Side-chain replacements in a minibinder for JAC1

The target is the mitochondrial J-type co-chaperone JAC1 from Saccharomycetaceae: MLKYLVQRRFTSTFYELFPKTFPKKLPIWTIDQSRLRKEYRQLQAQHHPDMAQQGSEQSSTLNQAYHTLKDPLRRSQYMLKLLRNIDLTQEQTSNEVTTSDPQLLLKVLDIHDELSQMDDEAGVKLLEKQNKERIQDIEAQLGQCYNDKDYAAAVKLTVELKYWYNLAKAFKDWAPGKQLEMNH

The starting binder, which is the first baseline: QEELTEEEEEEFQRNMQIAASFLNNSGDEDEDEGDGDEDEGEREKDRPLFRSLARKLRSFLERRRARR

Here is the predicted structure of the unmutated complex.
Amino acid sequence: MLKYLVQRRFTSTFYELFPKTFPKKLPIWTIDQSRLRKEYRQLQAQHHPDMAQQGSEQSSTLNQAYHTLKDPLRRSQYMLKLLRNIDLTQEQTSNEVTTSDPQLLLKVLDIHDELSQMDDEAGVKLLEKQNKERIQDIEAQLGQCYNDKDYAAAVKLTVELKYWYNLAKAFKDWAPGKQLEMNH
Amino acid sequence: QEELTEEEEEEFQRNMQIAASFLNNSGDEDEDEGDGDEDEGEREKDRPLFRSLARKLRSFLERRRARR
């Protein structure tokens, strides 16, 4: 199965753009963030012929690859597209997964409702901390899913993770500013 | 396990899809339902819809559970 999937993918992947960080050029969950960032900066600083047009198309592809691989949600979506041809960035596809899990939707709706009732920064900070712990737990479970090749579980966890990422963004939006450490 | 009527299942699936789409778009977006907000932030403008959707979904799940 894995050999067949690799042979069917003749198109370059984002992993192939960072050969120092991913010497095996295969999709993996675990990322050395420091090495990826260093290699990304090195490649962006170089004006090679394959990055030399007006600079915009090659630089844009490299930016997309870096921001996709560095972010666990985007990385999981990308891996599932590569490994299973499942595009969870499409709302209809994601909703098909979600409509089989009404308990998740209720939980997410209830937390949004609770947030909408809060007026104090301390209360929002507590909910944000709880949400960060939830996100970390799911990201650890995703790592295990990819190690075990349990892609059905990875699909469900990735859809759930997006809801918690959106909730995390909601916590930040009424304190306007840049996202914390995920930008540059 | 008793089956829901076809009409009840269709309504439930519609509400599930509405909730899923709404939550996927509830981030930093300019939503139509957000215009009359007096408190501040998107959370206050979306409060009645979160609660209404949660109530509809919860009622459906309670009906399914009660058939046991």

Every structure and outcome here is a computed view of the interface, not a laboratory measurement.

The binder's loop residue E44 has no lasting target contact, while L53 in its second helix rests against the target's L109. What's the effect of E44->A + L53->A on binding?

Prediction: Strongly negative. The mutant cannot be placed confidently on the target. Losing leucine's hydrophobic cover over L109 is a plausible cause, though neither replacement is tested alone.

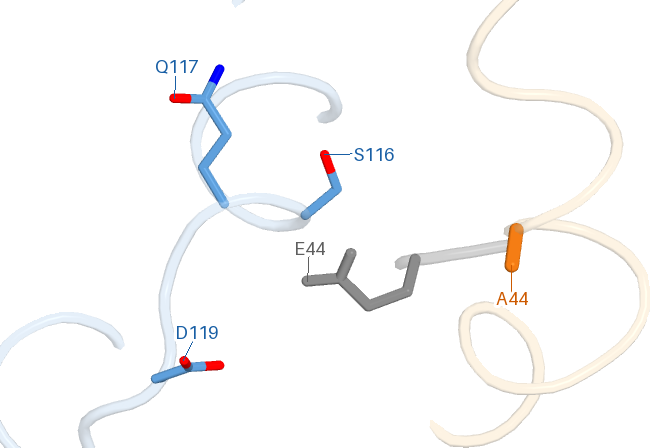
E44->A laid onto the earlier pose near target S116, Q117 and D119, with the old side chain gray, the new one orange and target residues blue, as in all close-ups. Here and below, any dashes link polar atoms that lie close in one sampled model; the text follows the consensus of the predictions, so the two can differ.

In the binder's first helix, A20 touches target N95, T98 and L105, and L23 nestles among target V108, L109, H112 and Y163. How does A20->D + L23->F change affinity?

Prediction: Probably lowers it. D20 hydrogen-bonds to target T98 and Y163 but leaves L105, which F23 now reaches. The binder's S21 loses its hydrogen bond to target E91. Burying a charge or fitting a bulkier ring may cost more than the new contacts return.

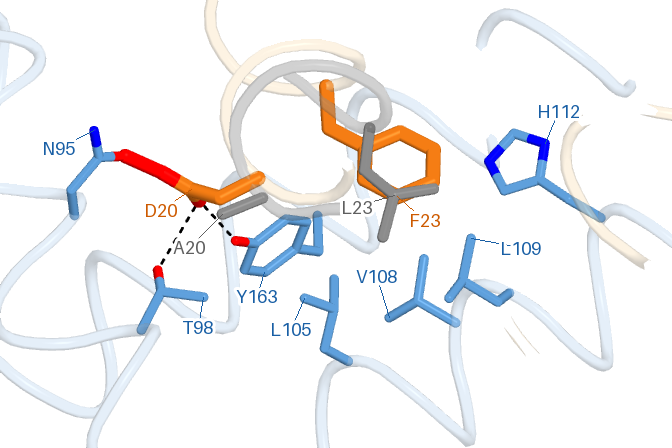
A20->D + L23->F beside target N95, T98, L105, L109 and Y163.

First-helix M16 lies against target T99, P102 and L105, and second-helix F50 against target H112 and D113. Were the binder to carry M16->L + F50->A, how would it fare?

Prediction: Likely better than the baseline. L16 keeps the same partners, A50 only grazes the target, and the binder's F22 and L23 gain target L109 and L105 respectively. A less flexible side chain at 16, or less bulk at 50, may let the helices settle closer. Both replacements enter the baseline.

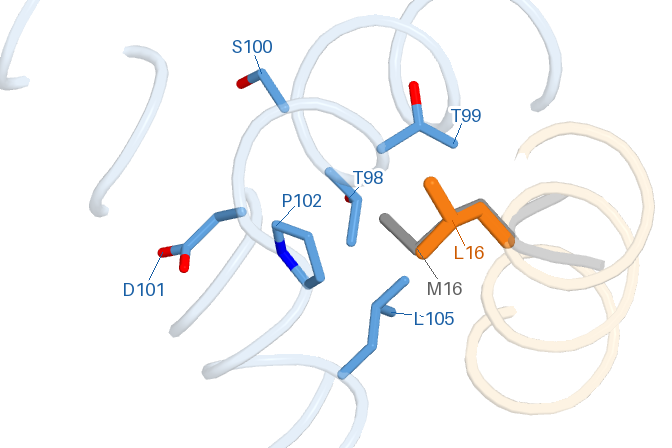
M16->L beside target T99, P102 and L105.

In the binder's loop, S26 brushes target H112 and N166, and E40 has no regular partner. What's the effect of S26->T + E40->A?

Prediction: Neutral. T26 makes the same faint contacts and A40 makes none, so both positions seem peripheral. The baseline stays.

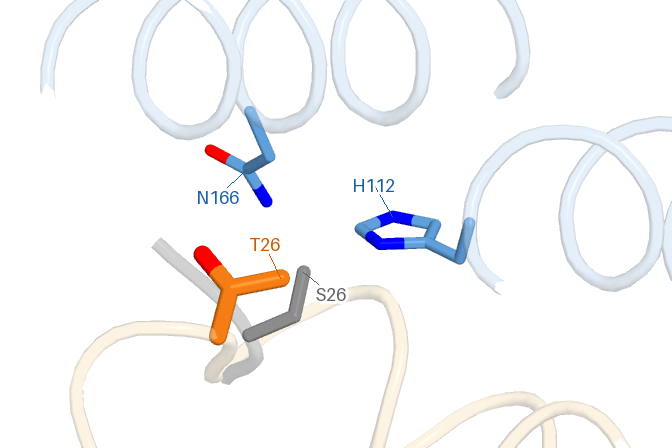
S26->T beside target H112 and N166.

The binder's L16 covers target T99, P102 and L105, while L23 meets target L105, V108, L109, H112 and Y163. How does L16->V + L23->W change affinity?

Prediction: Probably lowers it sharply. No reliable binding arrangement emerges. Tryptophan may be too large for the site around 23, and valine is shorter than leucine and less suited to a helix, so either could be responsible.

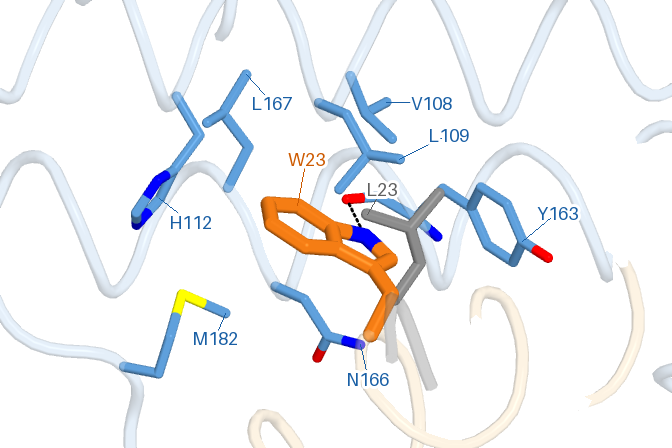
L23->W beside target V108, L109, H112, Y163 and N166.

Binder L23 occupies that largely hydrophobic site, and second-helix R58 touches target L106 and forms a salt bridge with target D110. Were the binder to carry L23->K + R58->G, how would it fare?

Prediction: Likely far worse than the baseline. The complex has no dependable placement. Lysine would bring a charge among nonpolar groups, while glycine would remove the salt bridge and could loosen the helix.

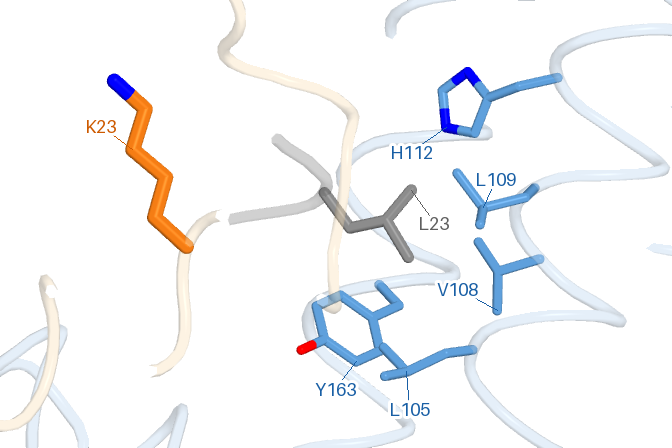
L23->K laid onto the earlier pose beside target L105, V108, L109, H112 and Y163.

Second-helix L57 only skims target L105 and L109, next to binder R58 and its bridge to target D110. What's the effect of L57->V + R58->Y?

Prediction: Negative. V57 settles against target P102 and L106, and Y58 keeps L106, but the salt bridge is gone. The lost charge pair may outweigh the added packing, although valine could also contribute.

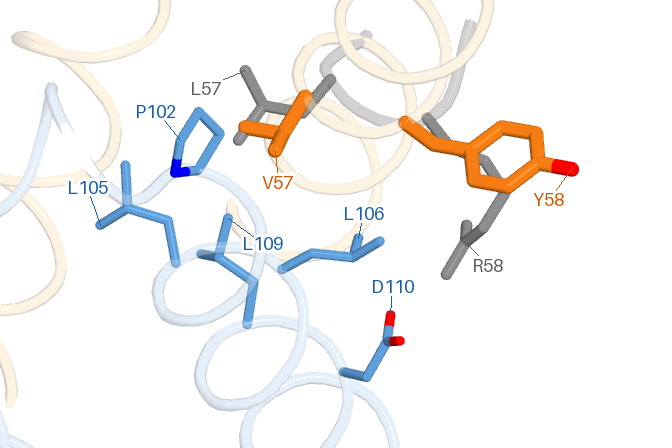
L57->V + R58->Y beside target P102, L106 and D110.

Binder L23 sits against target L105, V108, L109, H112 and Y163, while second-helix L61 lightly touches target P102, Q103 and L106. How does L23->I + L61->H change affinity?

Prediction: Probably lowers it greatly. The mutant finds no convincing position on the target. Isoleucine branches nearer the backbone than leucine and may fit poorly despite its equal size, but a polar histidine at 61 could also be to blame.

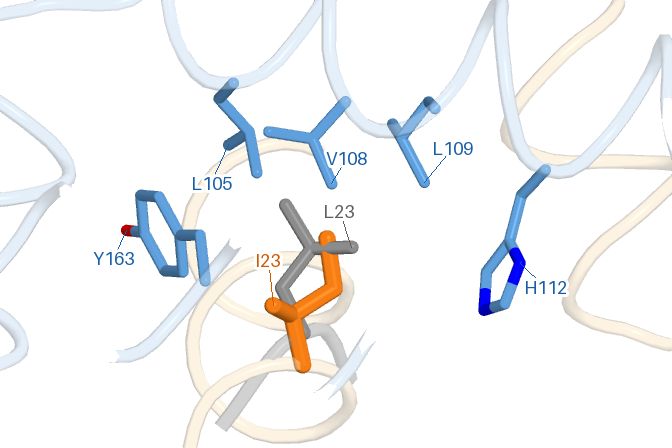
L23->I beside target L105, V108, L109, H112 and Y163.

First-helix N25 just reaches target E91, and binder L57 skims target L105 and L109. Were the binder to carry N25->T + L57->I, how would it fare?

Prediction: Likely better than the baseline. T25 has no persistent contact, I57 presses against target L106, and binder L23 loses target L105. Isoleucine may suit this leucine-rich surface, though the gain cannot be assigned to one replacement. Both are carried forward.

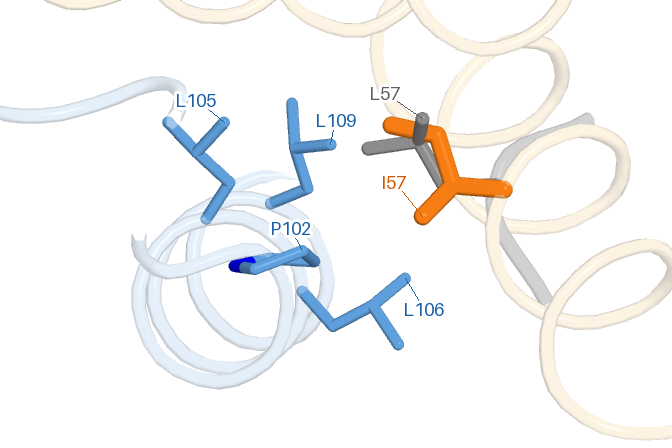
L57->I beside target P102, L105, L106 and L109.

First-helix S21 hydrogen-bonds to target E91, and the binder's loop residue R47 grazes target S116. What's the effect of S21->R + R47->F?

Prediction: Neutral. R21 forms a salt bridge with E91, while F47 has no stable partner. Trading one polar link for another may bring little where water competes for both. Neither replacement is adopted from this mutant.

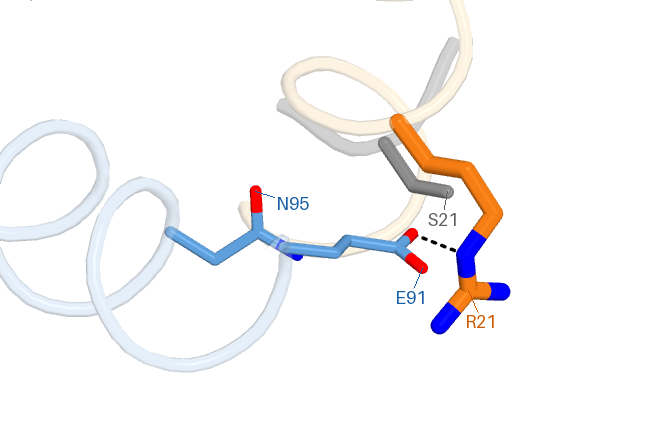
S21->R beside target E91 and N95.

First-helix A19 rests on target L109, and binder R47 still grazes target S116. How does A19->G + R47->F change affinity?

Prediction: Probably raises it. G19 only brushes target L105, and F47 again lacks a partner. Binder F22, L23 and R51 gain target H112, L105 and Q117 respectively, while binder F12 eases off target P102 and L23 off H112. Since R47->F brought no gain alongside S21->R, the room left by glycine may be what helps, though it is never tested alone. Both join the baseline.

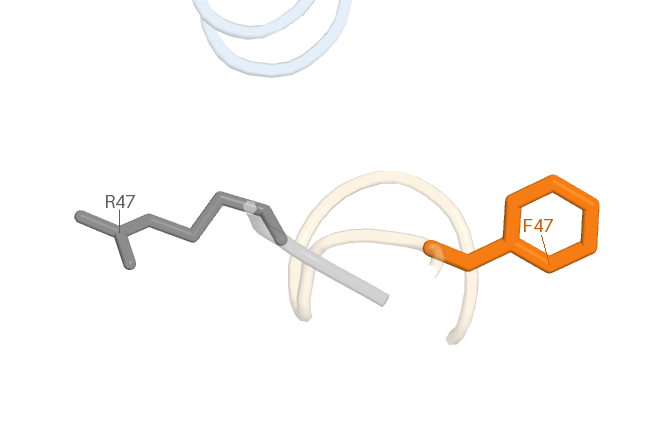
R47->F with the old binder laid onto the new pose and no target residue near enough to draw.

Near the binder's N-terminus, L4 has no consistent target contact, and loop residue S26 brushes target H112 and N166. Were the binder to carry L4->I + S26->T, how would it fare?

Prediction: Likely on par with the baseline. I4 stays out of the interface. T26 now sits more firmly on both target residues, but binder S21 loses its bond to target E91, so small changes may cancel. The baseline stands.

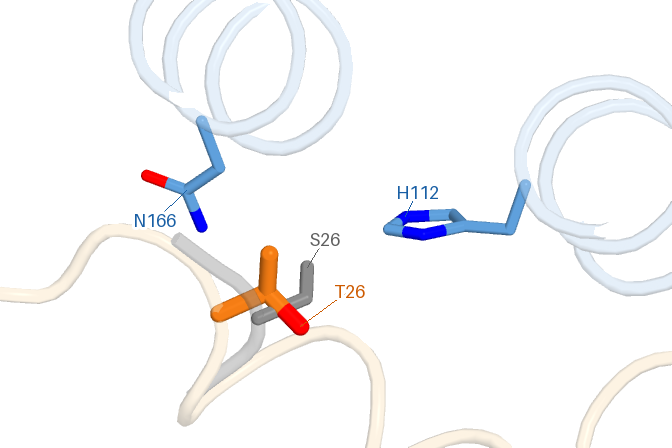
S26->T beside target H112 and N166.

Binder L4 has no partner, whereas second-helix R51 forms a salt bridge with target D113 and a hydrogen bond with target Q117. What's the effect of L4->I + R51->K?

Prediction: Neutral. K51 still touches D113 but loses both polar links. These may be worth little, or be offset by new contacts from binder L23 to target H112 and binder F47 to target S116. Neither replacement is kept.

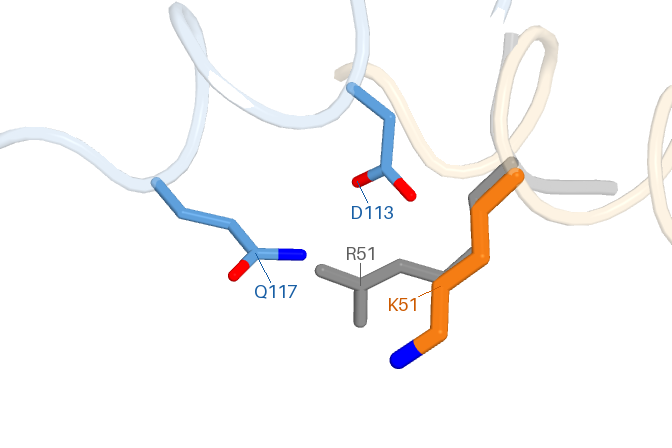
R51->K beside target D113 and Q117.

First-helix N24 touches target E91 and hydrogen-bonds to target N95 and K162, with a backbone bond to target N166. Binder E40 has no partner. How does N24->L + E40->A change affinity?

Prediction: Probably lowers it. L24 touches E91 and K162 and keeps the backbone bond, but its side chain cannot hydrogen-bond. Because E40->A was tolerated earlier, putting leucine in this polar patch is the likelier cause.

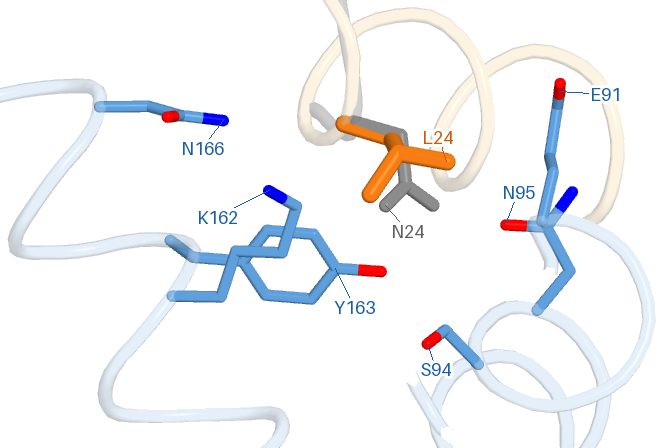
N24->L beside target E91, N95, K162 and N166.

The binder's loop residue R43 makes no sustained contact, and R51 bonds with target D113 and Q117. Were the binder to carry R43->K + R51->K, how would it fare?

Prediction: Likely on par with the baseline. K43 has no partner, and K51 again keeps only simple contact with D113. With no new contacts to compensate, arginine's bonds here appear dispensable. The baseline is unchanged.

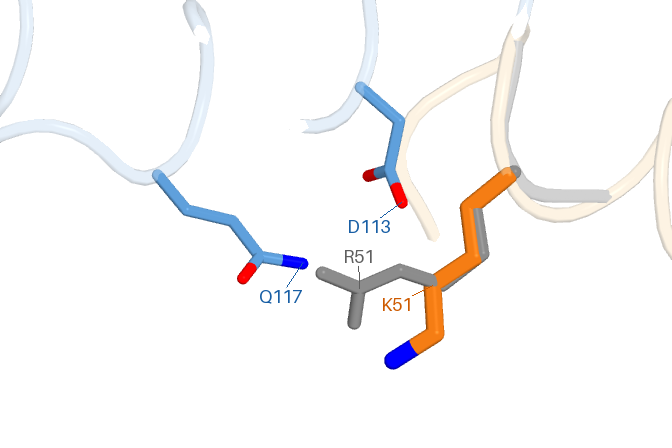
R51->K beside target D113 and Q117.

First-helix F12 lightly touches target P102, and binder E40 remains without a partner. What's the effect of F12->Y + E40->A?

Prediction: Neutral. Y12 grazes P102 just as phenylalanine does, suggesting room for a hydroxyl at this edge. Binder L16 loses target P102 and N24 its bond to target N95, with no evident penalty. Neither replacement is retained.

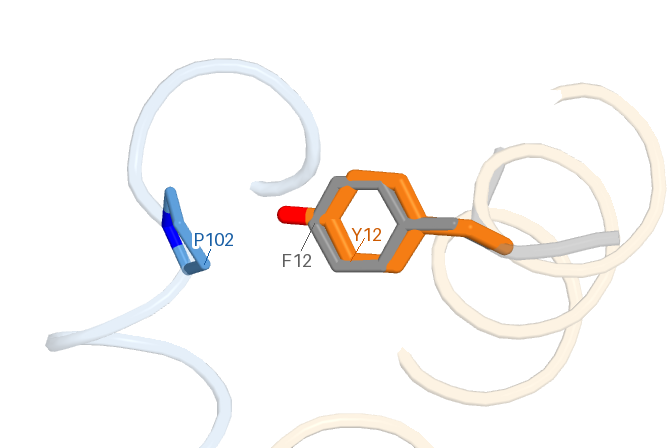
F12->Y beside target P102.

The best design, predicted to bind far better than the start and with a confidently modelled interface, carries M16->L + A19->G + N25->T + R47->F + F50->A + L57->I: QEELTEEEEEEFQRNLQIGASFLNTSGDEDEDEGDGDEDEGEREKDFPLARSLARKIRSFLERRRARR

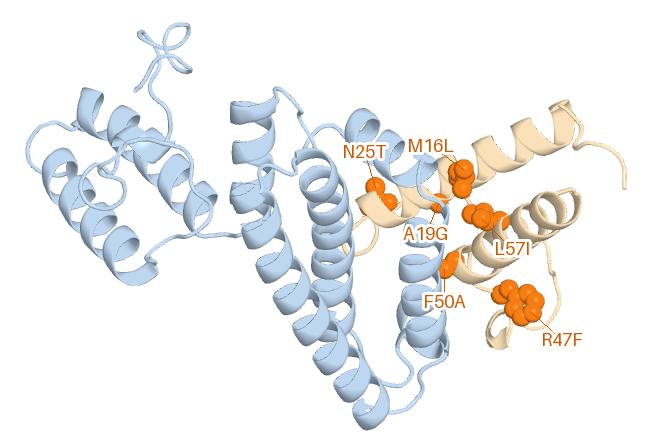
The final complex, with the target pale blue, the binder pale orange and side chains that differ from the start as orange spheres.

The predictions favor covering the target's P102, L105, L106, V108, L109 and Y163 with moderately sized hydrophobic side chains: leucine at binder positions 16 and 23 and isoleucine at 57, supported by F22. They also favor keeping L53 and small residues at 19, 20 and 50. Around this core, they favor asparagine at 24 for the target's N95 and K162, and arginine at 58 for its D110. Binder positions 12, 21, 26 and 51 tolerate the polar or closely related alternatives tried, and extra contacts there bring no predicted gain.

The changes to avoid are a nonpolar residue at 24, loss of the positive charge at 58 and, above all, replacing L23. Every mutant altered at 23 is predicted to bind worse, whether the newcomer is aromatic, charged or differently branched, although each also carries a second replacement.